A binder for this site on a bacterial DUF4143 domain-containing protein has several kinds of chemistry to satisfy at once. A strand offers backbone hydrogen bonds, aromatic rings offer greasy surface, and close beside them sit acidic side chains that are costly to pull away from water.

The target sequence is: MGASWEGFATQQVVAAIEARADECHFWATHAGAELDLLVVRGNRRRGFEIERTESPKTTKSMHIALEDLELDSLDVVHAGQHTFPLSERIRAVAISDITSALDPLG

The starting binder, a nanobody, is: EVQLVESGGGVVQPGRSLRLSCAASGFTLSDYFMHWVRQAPGKGLEWIGNIKRSGSTFYNPSLKSLVTISRDDSTNTLYLQMNSLRAEDTAIYYCARAEMISMGHVERSEGFESWGKGTLVTVSS

Computed backbone of the complex, before any changes:
Amino acid sequence: MGASWEGFATQQVVAAIEARADECHFWATHAGAELDLLVVRGNRRRGFEIERTESPKTTKSMHIALEDLELDSLDVVHAGQHTFPLSERIRAVAISDITSALDPLG
Amino acid sequence: EVQLVESGGGVVQPGRSLRLSCAASGFTLSDYFMHWVRQAPGKGLEWIGNIKRSGSTFYNPSLKSLVTISRDDSTNTLYLQMNSLRAEDTAIYYCARAEMISMGHVERSEGFESWGKGTLVTVSS
Repeated sequence: MGASWEGFATQQVVAAIEARADECHFWATHAGAELDLLVVRGNRRRGFEIERTESPKTTKSMHIALEDLELDSLDVVHAGQHTFPLSERIRAVAISDITSALDPLG
Repeated sequence: EVQLVESGGGVVQPGRSLRLSCAASGFTLSDYFMHWVRQAPGKGLEWIGNIKRSGSTFYNPSLKSLVTISRDDSTNTLYLQMNSLRAEDTAIYYCARAEMISMGHVERSEGFESWGKGTLVTVSS
């Protein structure tokens, strides 16, 4: 069910930010960095990690993605109950909070 | 040398199922995001779905009830199971290794490092 949950969460994020499919990208380098979802509209670049955990935390890959993809922000969508900051540009977003925490790109 | 070889295509009747294979050599499939992409006659490339290093899958929303991607690490082979085939599923199907790929319209020159030659699926009465 983990893969099924992650796919569902990704779809919920795309719907909440009203992203078009051509604005959405998957990214993974051969050095092991990855980002589950990159959304680009004009100069706006937002990253999303999708993790089935109740205890989200920052990772090296998230910091690499922030810098290499020039993200404005990175949201870690998780299975826990609360939305809270993890660091300056990284926020944990509970899956139940997606519609209230995520605004359309704009 | 990195190689991807698709197989399993052919002529099938509407409503039937078909499983495509992609044999990989020169690298380990489970170390990369792997994708399936297709191109219908006269159309652009359409992303079907992917499988992450962990084995998690995500699919083009328009296709998700019709396809399943899986991987056999012991044979280094990627699979695409297609069910309830329709005439619009007629296409050349490719497996691909890529660092970046769009969910929507796919451009072959960006983010793709390796492609197979494709396998043709024709859905016809």

Every structure and binding effect described here is computed, not measured. Residues are numbered sequentially along each chain, not by an antibody scheme.

At the start, the binder's CDR3 loop runs along the target strand from C24 to A28, pairing backbone with backbone. CDR1 rests against target A28, H30 and E34, while CDR2 reaches the acids E6, E34 and D36. Each round mutates the baseline, meaning the best design so far.

Following K52N/R53K/R97L, the target is predicted to be bound less well than by the starting design. In CDR2, K52 forms salt bridges with target E6 and D36, which the shorter, neutral asparagine loses. K53 gives up the arginine's bridge to target E34 and bonds to the backbone of H30 instead, while L97 in CDR3 loses touch with that histidine. Lost charge pairing is a plausible cause, though no single mutation can be blamed.

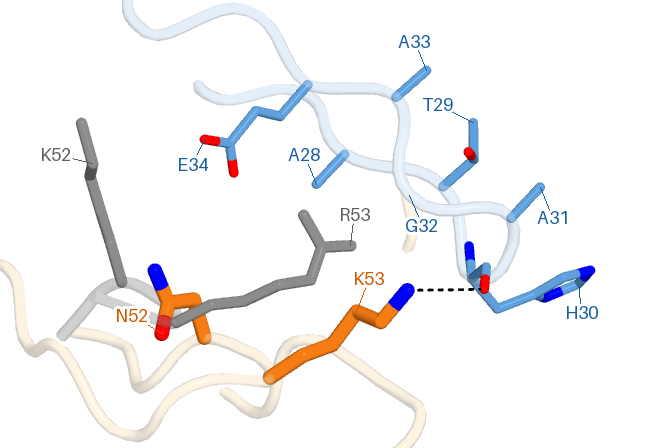
R53K and K52N near target T29, H30, G32 and E34, with old side chains in gray, new ones in orange and target residues in blue. Throughout, dashed lines are the polar contacts of just the one model drawn; a bond that most other predictions lack is treated as absent in the text.

K52S/E99V/M100F gives a binder predicted to be far looser than the baseline. Besides removing K52, it alters the heart of CDR3, where E99 hydrogen-bonds to target A28 and H30, and M100 lies against H25, W27 and L38. The variant cannot be placed reliably on the target, so what the new side chains do is unknown.

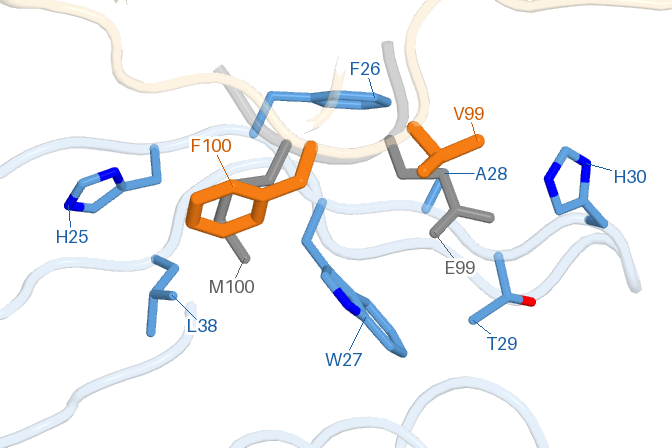
E99V and M100F beside target H25 through H30 and L38.

With E110R, modelled binding is diminished. This CDR3 glutamate has no lasting contact with the target, yet reversing its charge leaves the binding geometry uncertain. The contacts do not explain the result.

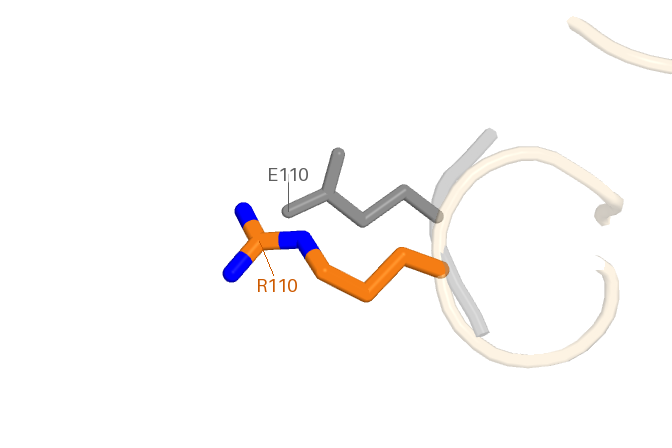
E110R, with no target residue near enough to be drawn.

F33R is expected to strengthen the complex. The CDR1 phenylalanine rests against target A28 and E34, offering an uncharged ring to an acid. Arginine forms salt bridges with both E34 and D36 and also leans on target F26. Its long chain and positive tip seem well suited to a spot where acids border an aromatic ring. F33R joins the baseline.

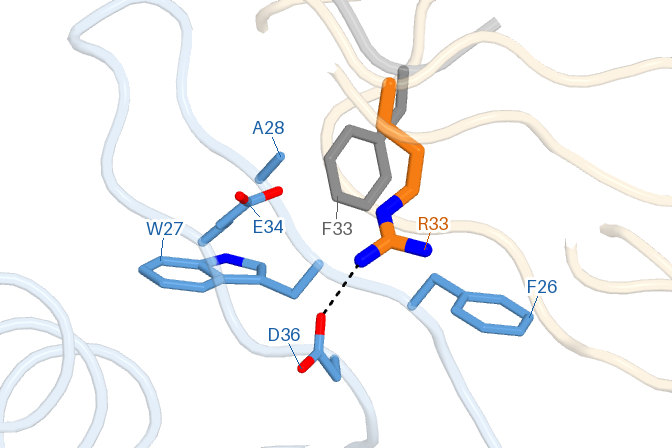
F33R among target F26, A28, E34 and D36.

After K52H/E99Y/M100A, predicted affinity is far lower, and no dependable complex emerges. Histidine is shorter than lysine and mostly neutral, so it is probably a poor partner for target E6 and D36. Alanine has little with which to cover target H25, W27 and L38, and tyrosine adds bulk where the binder pairs with A28. Any of these could contribute.

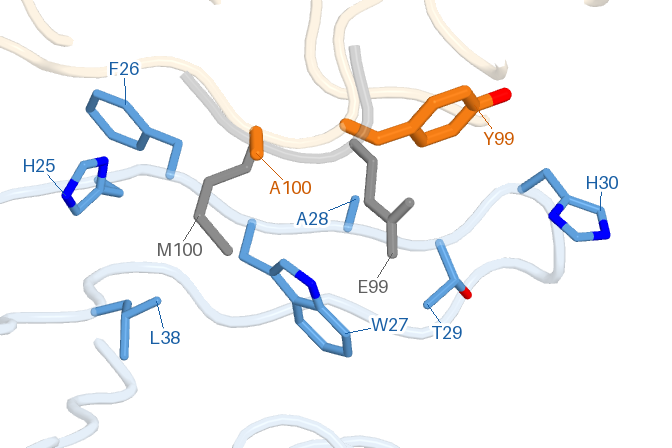
E99Y and M100A with target H25, W27, A28, H30 and L38.

Following R33Y/I101L/F112I, the target is expected to be held less well. Y33 touches target F26 and A28 but cannot replace the salt bridges to E34 and D36. In CDR3, L101 keeps the backbone bond to target F26, while I112 loses the phenylalanine's contact with H30. Given what R33 achieves alone, its removal is the natural suspect.

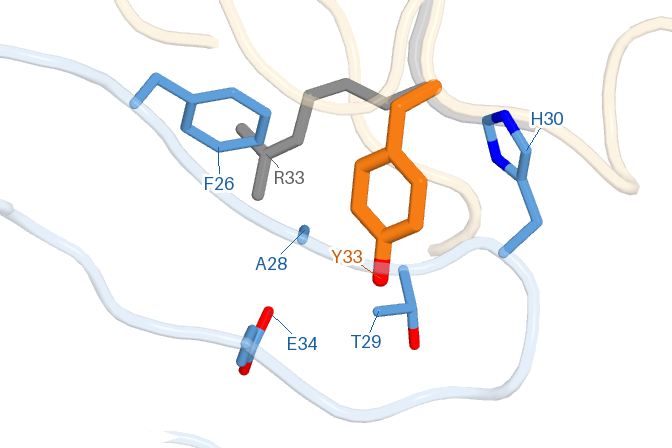
R33Y near target F26, A28 and E34, with the old binder laid onto the new pose.

G104F makes for a much looser binder in the prediction. This CDR3 glycine bonds backbone to backbone with target A21, and the mutant finds no convincing placement. Glycine permits close approaches and backbone angles that other residues struggle with, so a large ring may simply not fit this part of the loop.

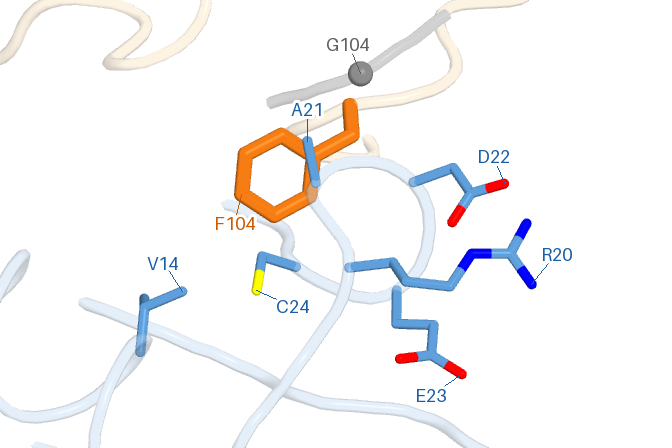
G104F near target A21, D22 and C24, with the variant laid onto the earlier design's pose.

In the F112V mutant, computed binding is about preserved. Valine still touches target H30 and adds a hydrogen bond to it through the backbone. Binder E99 gains contacts along target A28 to H30, while binder Y32 loses its hydrogen bond to H30. A ring appears unnecessary at 112, but with no clear gain the baseline keeps F112.

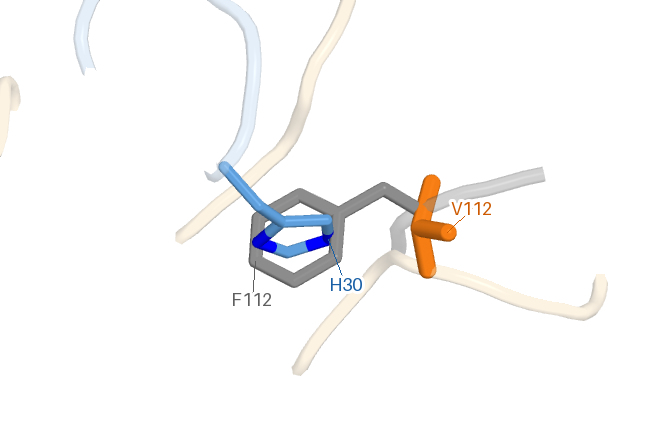
F112V next to target H30.

Y32Q is expected to make the complex stronger. The CDR1 tyrosine presses on target H30 and hydrogen-bonds to it, whereas glutamine only grazes T29 and H30. Meanwhile, binder E99 settles against target A28 and T29 and bonds to the backbone of H30. The benefit may be indirect, with a slimmer side chain making room for CDR3, although the same E99 contacts bring no gain with F112V. Y32Q is carried forward alongside F33R.

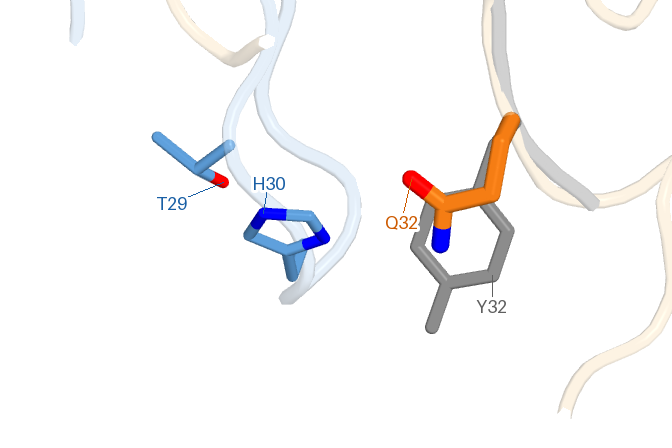
Y32Q beside target T29 and H30.

After R53M/S54N/E99V, computed affinity is much lower, with no trustworthy bound arrangement. In the baseline, R53 hydrogen-bonds to the backbone of target G32, S54 just brushes E6, and E99 lies along A28 to H30. Putting hydrophobic side chains at 53 and 99 plausibly leaves polar groups on the target without partners, but the effects cannot be separated.

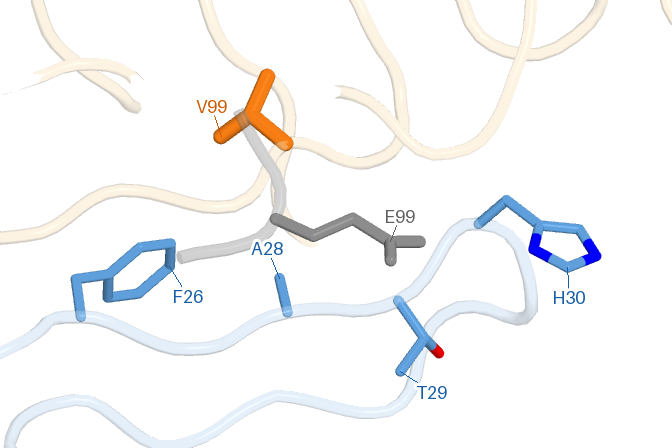
E99V with target F26, A28, T29 and H30.

Following M103I, the target is predicted to be bound less tightly. In CDR3, M103 nestles against target A21, C24 and F26. Isoleucine retains the backbone bond to C24 and still touches C24 and F26, but no longer reaches A21. Binder F58 also slips off target G7 and Q11. The site seems to suit methionine's length and flexibility better than a shorter, branched chain.

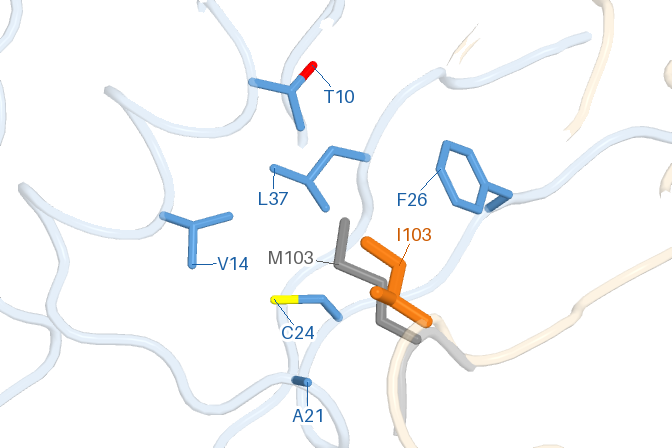
M103I among target V14, A21, C24, F26 and L37.

I101M yields a binder predicted to be roughly on par with the baseline. Methionine gives up the isoleucine's side-chain contact with target F26 but preserves the backbone bond to it, suggesting that this particular packing is dispensable. The baseline stays as it is.

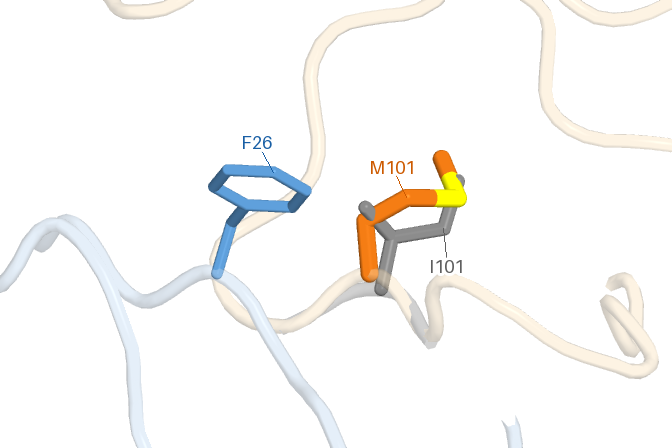
I101M beside target F26.

With S54A/S56D/G104Y, modelled binding is sharply diminished. In CDR2, S56 hydrogen-bonds to target E6, and aspartate instead puts a negative charge next to that acid. A54 loses a faint contact with the same residue. Y104 rests on target A21 but forfeits the glycine's backbone bond, and binder F58 leaves target G7, T10 and Q11. Both charge repulsion and lost backbone pairing are credible causes.

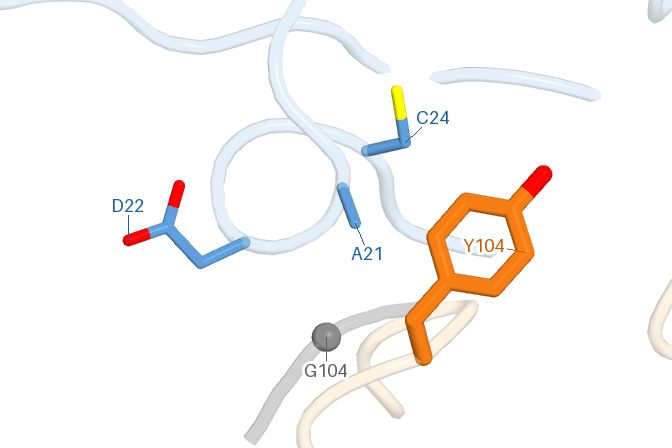
G104Y near target A21, D22 and C24.

N50D/R97Q/M103W is expected to weaken the complex greatly, and the binder's position becomes uncertain. N50, at the fringe of target F26, turns into an acid facing an already acidic site. R97 is no longer there to hydrogen-bond to target H30, and tryptophan may be too large for the space between target A21, C24 and F26. This round cannot tell which matters most.

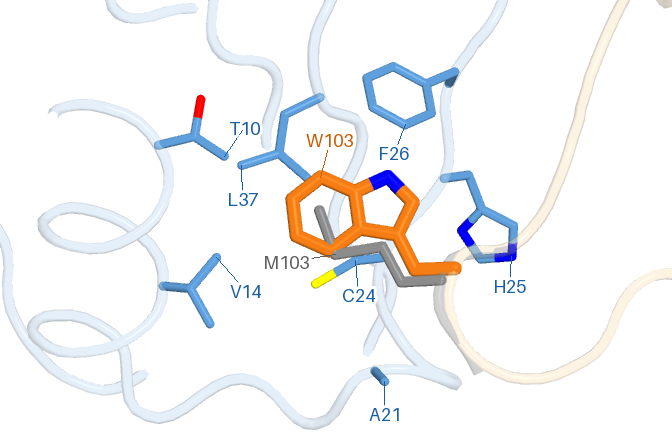
M103W among target T10, V14, A21, C24, F26 and L37.

After F58Y/I101V/G104Y, predicted affinity falls a long way. F58 in CDR2 spans target F26 and the helix residues G7, T10 and Q11. Tyrosine keeps F26, touches E6 and hydrogen-bonds to D36, but abandons the rest. V101 holds its backbone bond to target F26, while Y104 again loses the one to A21. Since a ring at 104 is damaging alone in G104F, this result says little about Y58 or V101.

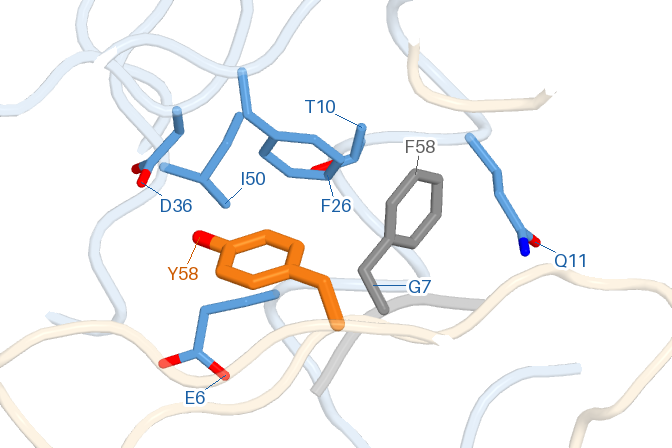
F58Y with target E6, G7, T10, Q11, F26 and D36.

Following Q32Y/R53K/E99Y, the target is expected to be bound more weakly. The restored Y32 only skims target H30, and K53 keeps the bond to the backbone of target G32. Y99 still pairs with the backbone of target A28 but loses the glutamate's hydrogen bond to H30's backbone. Undoing the helpful Y32Q could account for the decline, so the cost of Y99 is unclear.

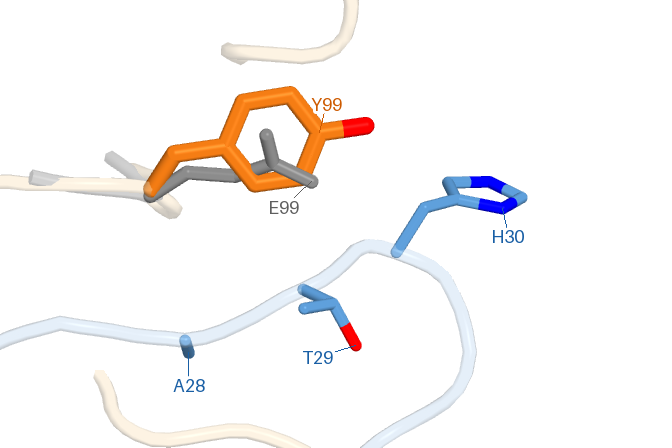
E99Y beside target A28, T29 and H30.

I101F produces a binder modelled as far looser. The backbone bond to target F26 survives, but the side-chain contact goes, and binder F58 shifts from target G7, T10 and Q11 toward E6. Methionine loses the same F26 contact harmlessly, so the likelier problem is a rigid, bulky ring disturbing the surrounding interface.

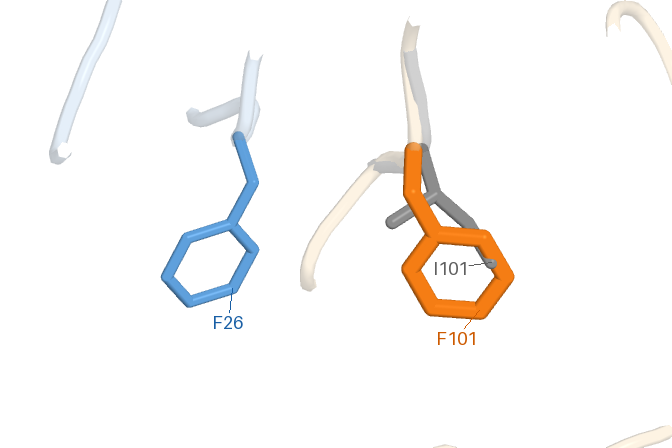
I101F next to target F26.

In the R53K mutant, predicted binding is essentially preserved. Lysine maintains the hydrogen bond to the backbone of target G32 and adds a salt bridge with E34, without a clear benefit. Either long, positive side chain seems to serve, which hints that the first round's loss owes more to K52N or R97L. The baseline keeps R53.

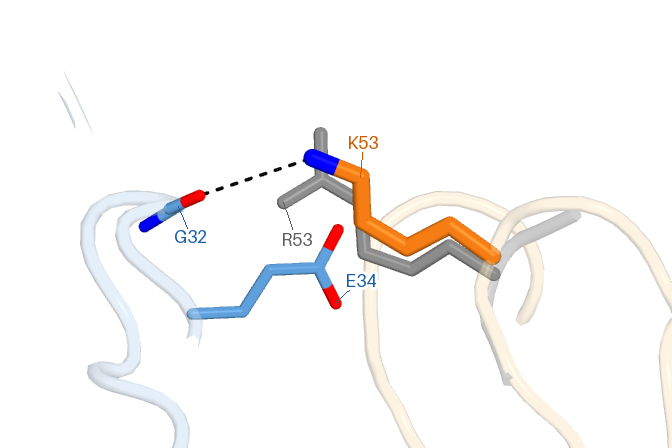
R53K with target G32 and E34.

I101M/H105N/E113D is expected to strengthen the complex. All three lie in CDR3: M101 keeps the backbone bond to target F26, N105 comes just within reach of target D22 where histidine has no stable contact, and neither acid at 113 engages the target in these complexes. Elsewhere, binder K52 gains a salt bridge with target E49, while E99 loses some contact with A28 and H30. I101M alone is about neutral, so the gain presumably involves the other mutations or their combination, though the local contacts do not show how. All three are kept.

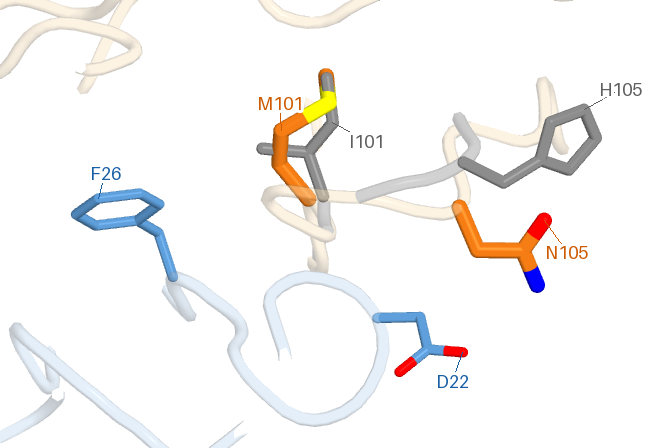
I101M and H105N near target D22 and F26.

That makes Y32Q/F33R/I101M/H105N/E113D the best design overall, with a confidently modelled interface and far better predicted binding than the start.

Its sequence is: EVQLVESGGGVVQPGRSLRLSCAASGFTLSDQRMHWVRQAPGKGLEWIGNIKRSGSTFYNPSLKSLVTISRDDSTNTLYLQMNSLRAEDTAIYYCARAEMMSMGNVERSEGFDSWGKGTLVTVSS

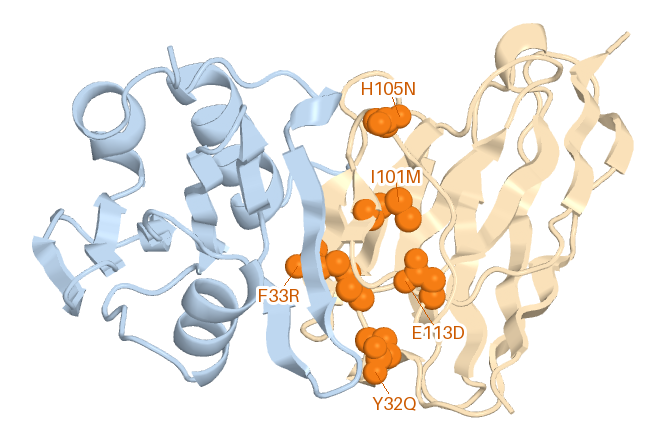
The whole final complex, with the target in pale blue, the binder in pale orange and side chains that differ from the start as orange spheres.

The predictions favor a binder whose CDR3 pairs with the target's backbone, with positions 99, 101, 103 and 104 meeting target A28, F26, C24 and A21. They prefer glycine at 104, methionine over isoleucine at 103, and isoleucine or methionine at 101. E99 and M100, the latter covering target H25, W27 and L38, are sensible to keep, although they are only ever changed alongside other residues.

Around that pairing, the predictions favor positive charge facing the target's acids: R33 for E34 and D36, K52 for D36 and E49, and arginine or lysine at 53. Binder S56 gives target E6 a neutral hydrogen-bond partner, while W47 and F58 cover target F26. Near target H30, glutamine does better than tyrosine at binder position 32. The things to avoid are aromatic bulk at 101 and 104, arginine at 110 and, on the less direct evidence of combined mutations, stripping positive charge from CDR2 or adding acids to it.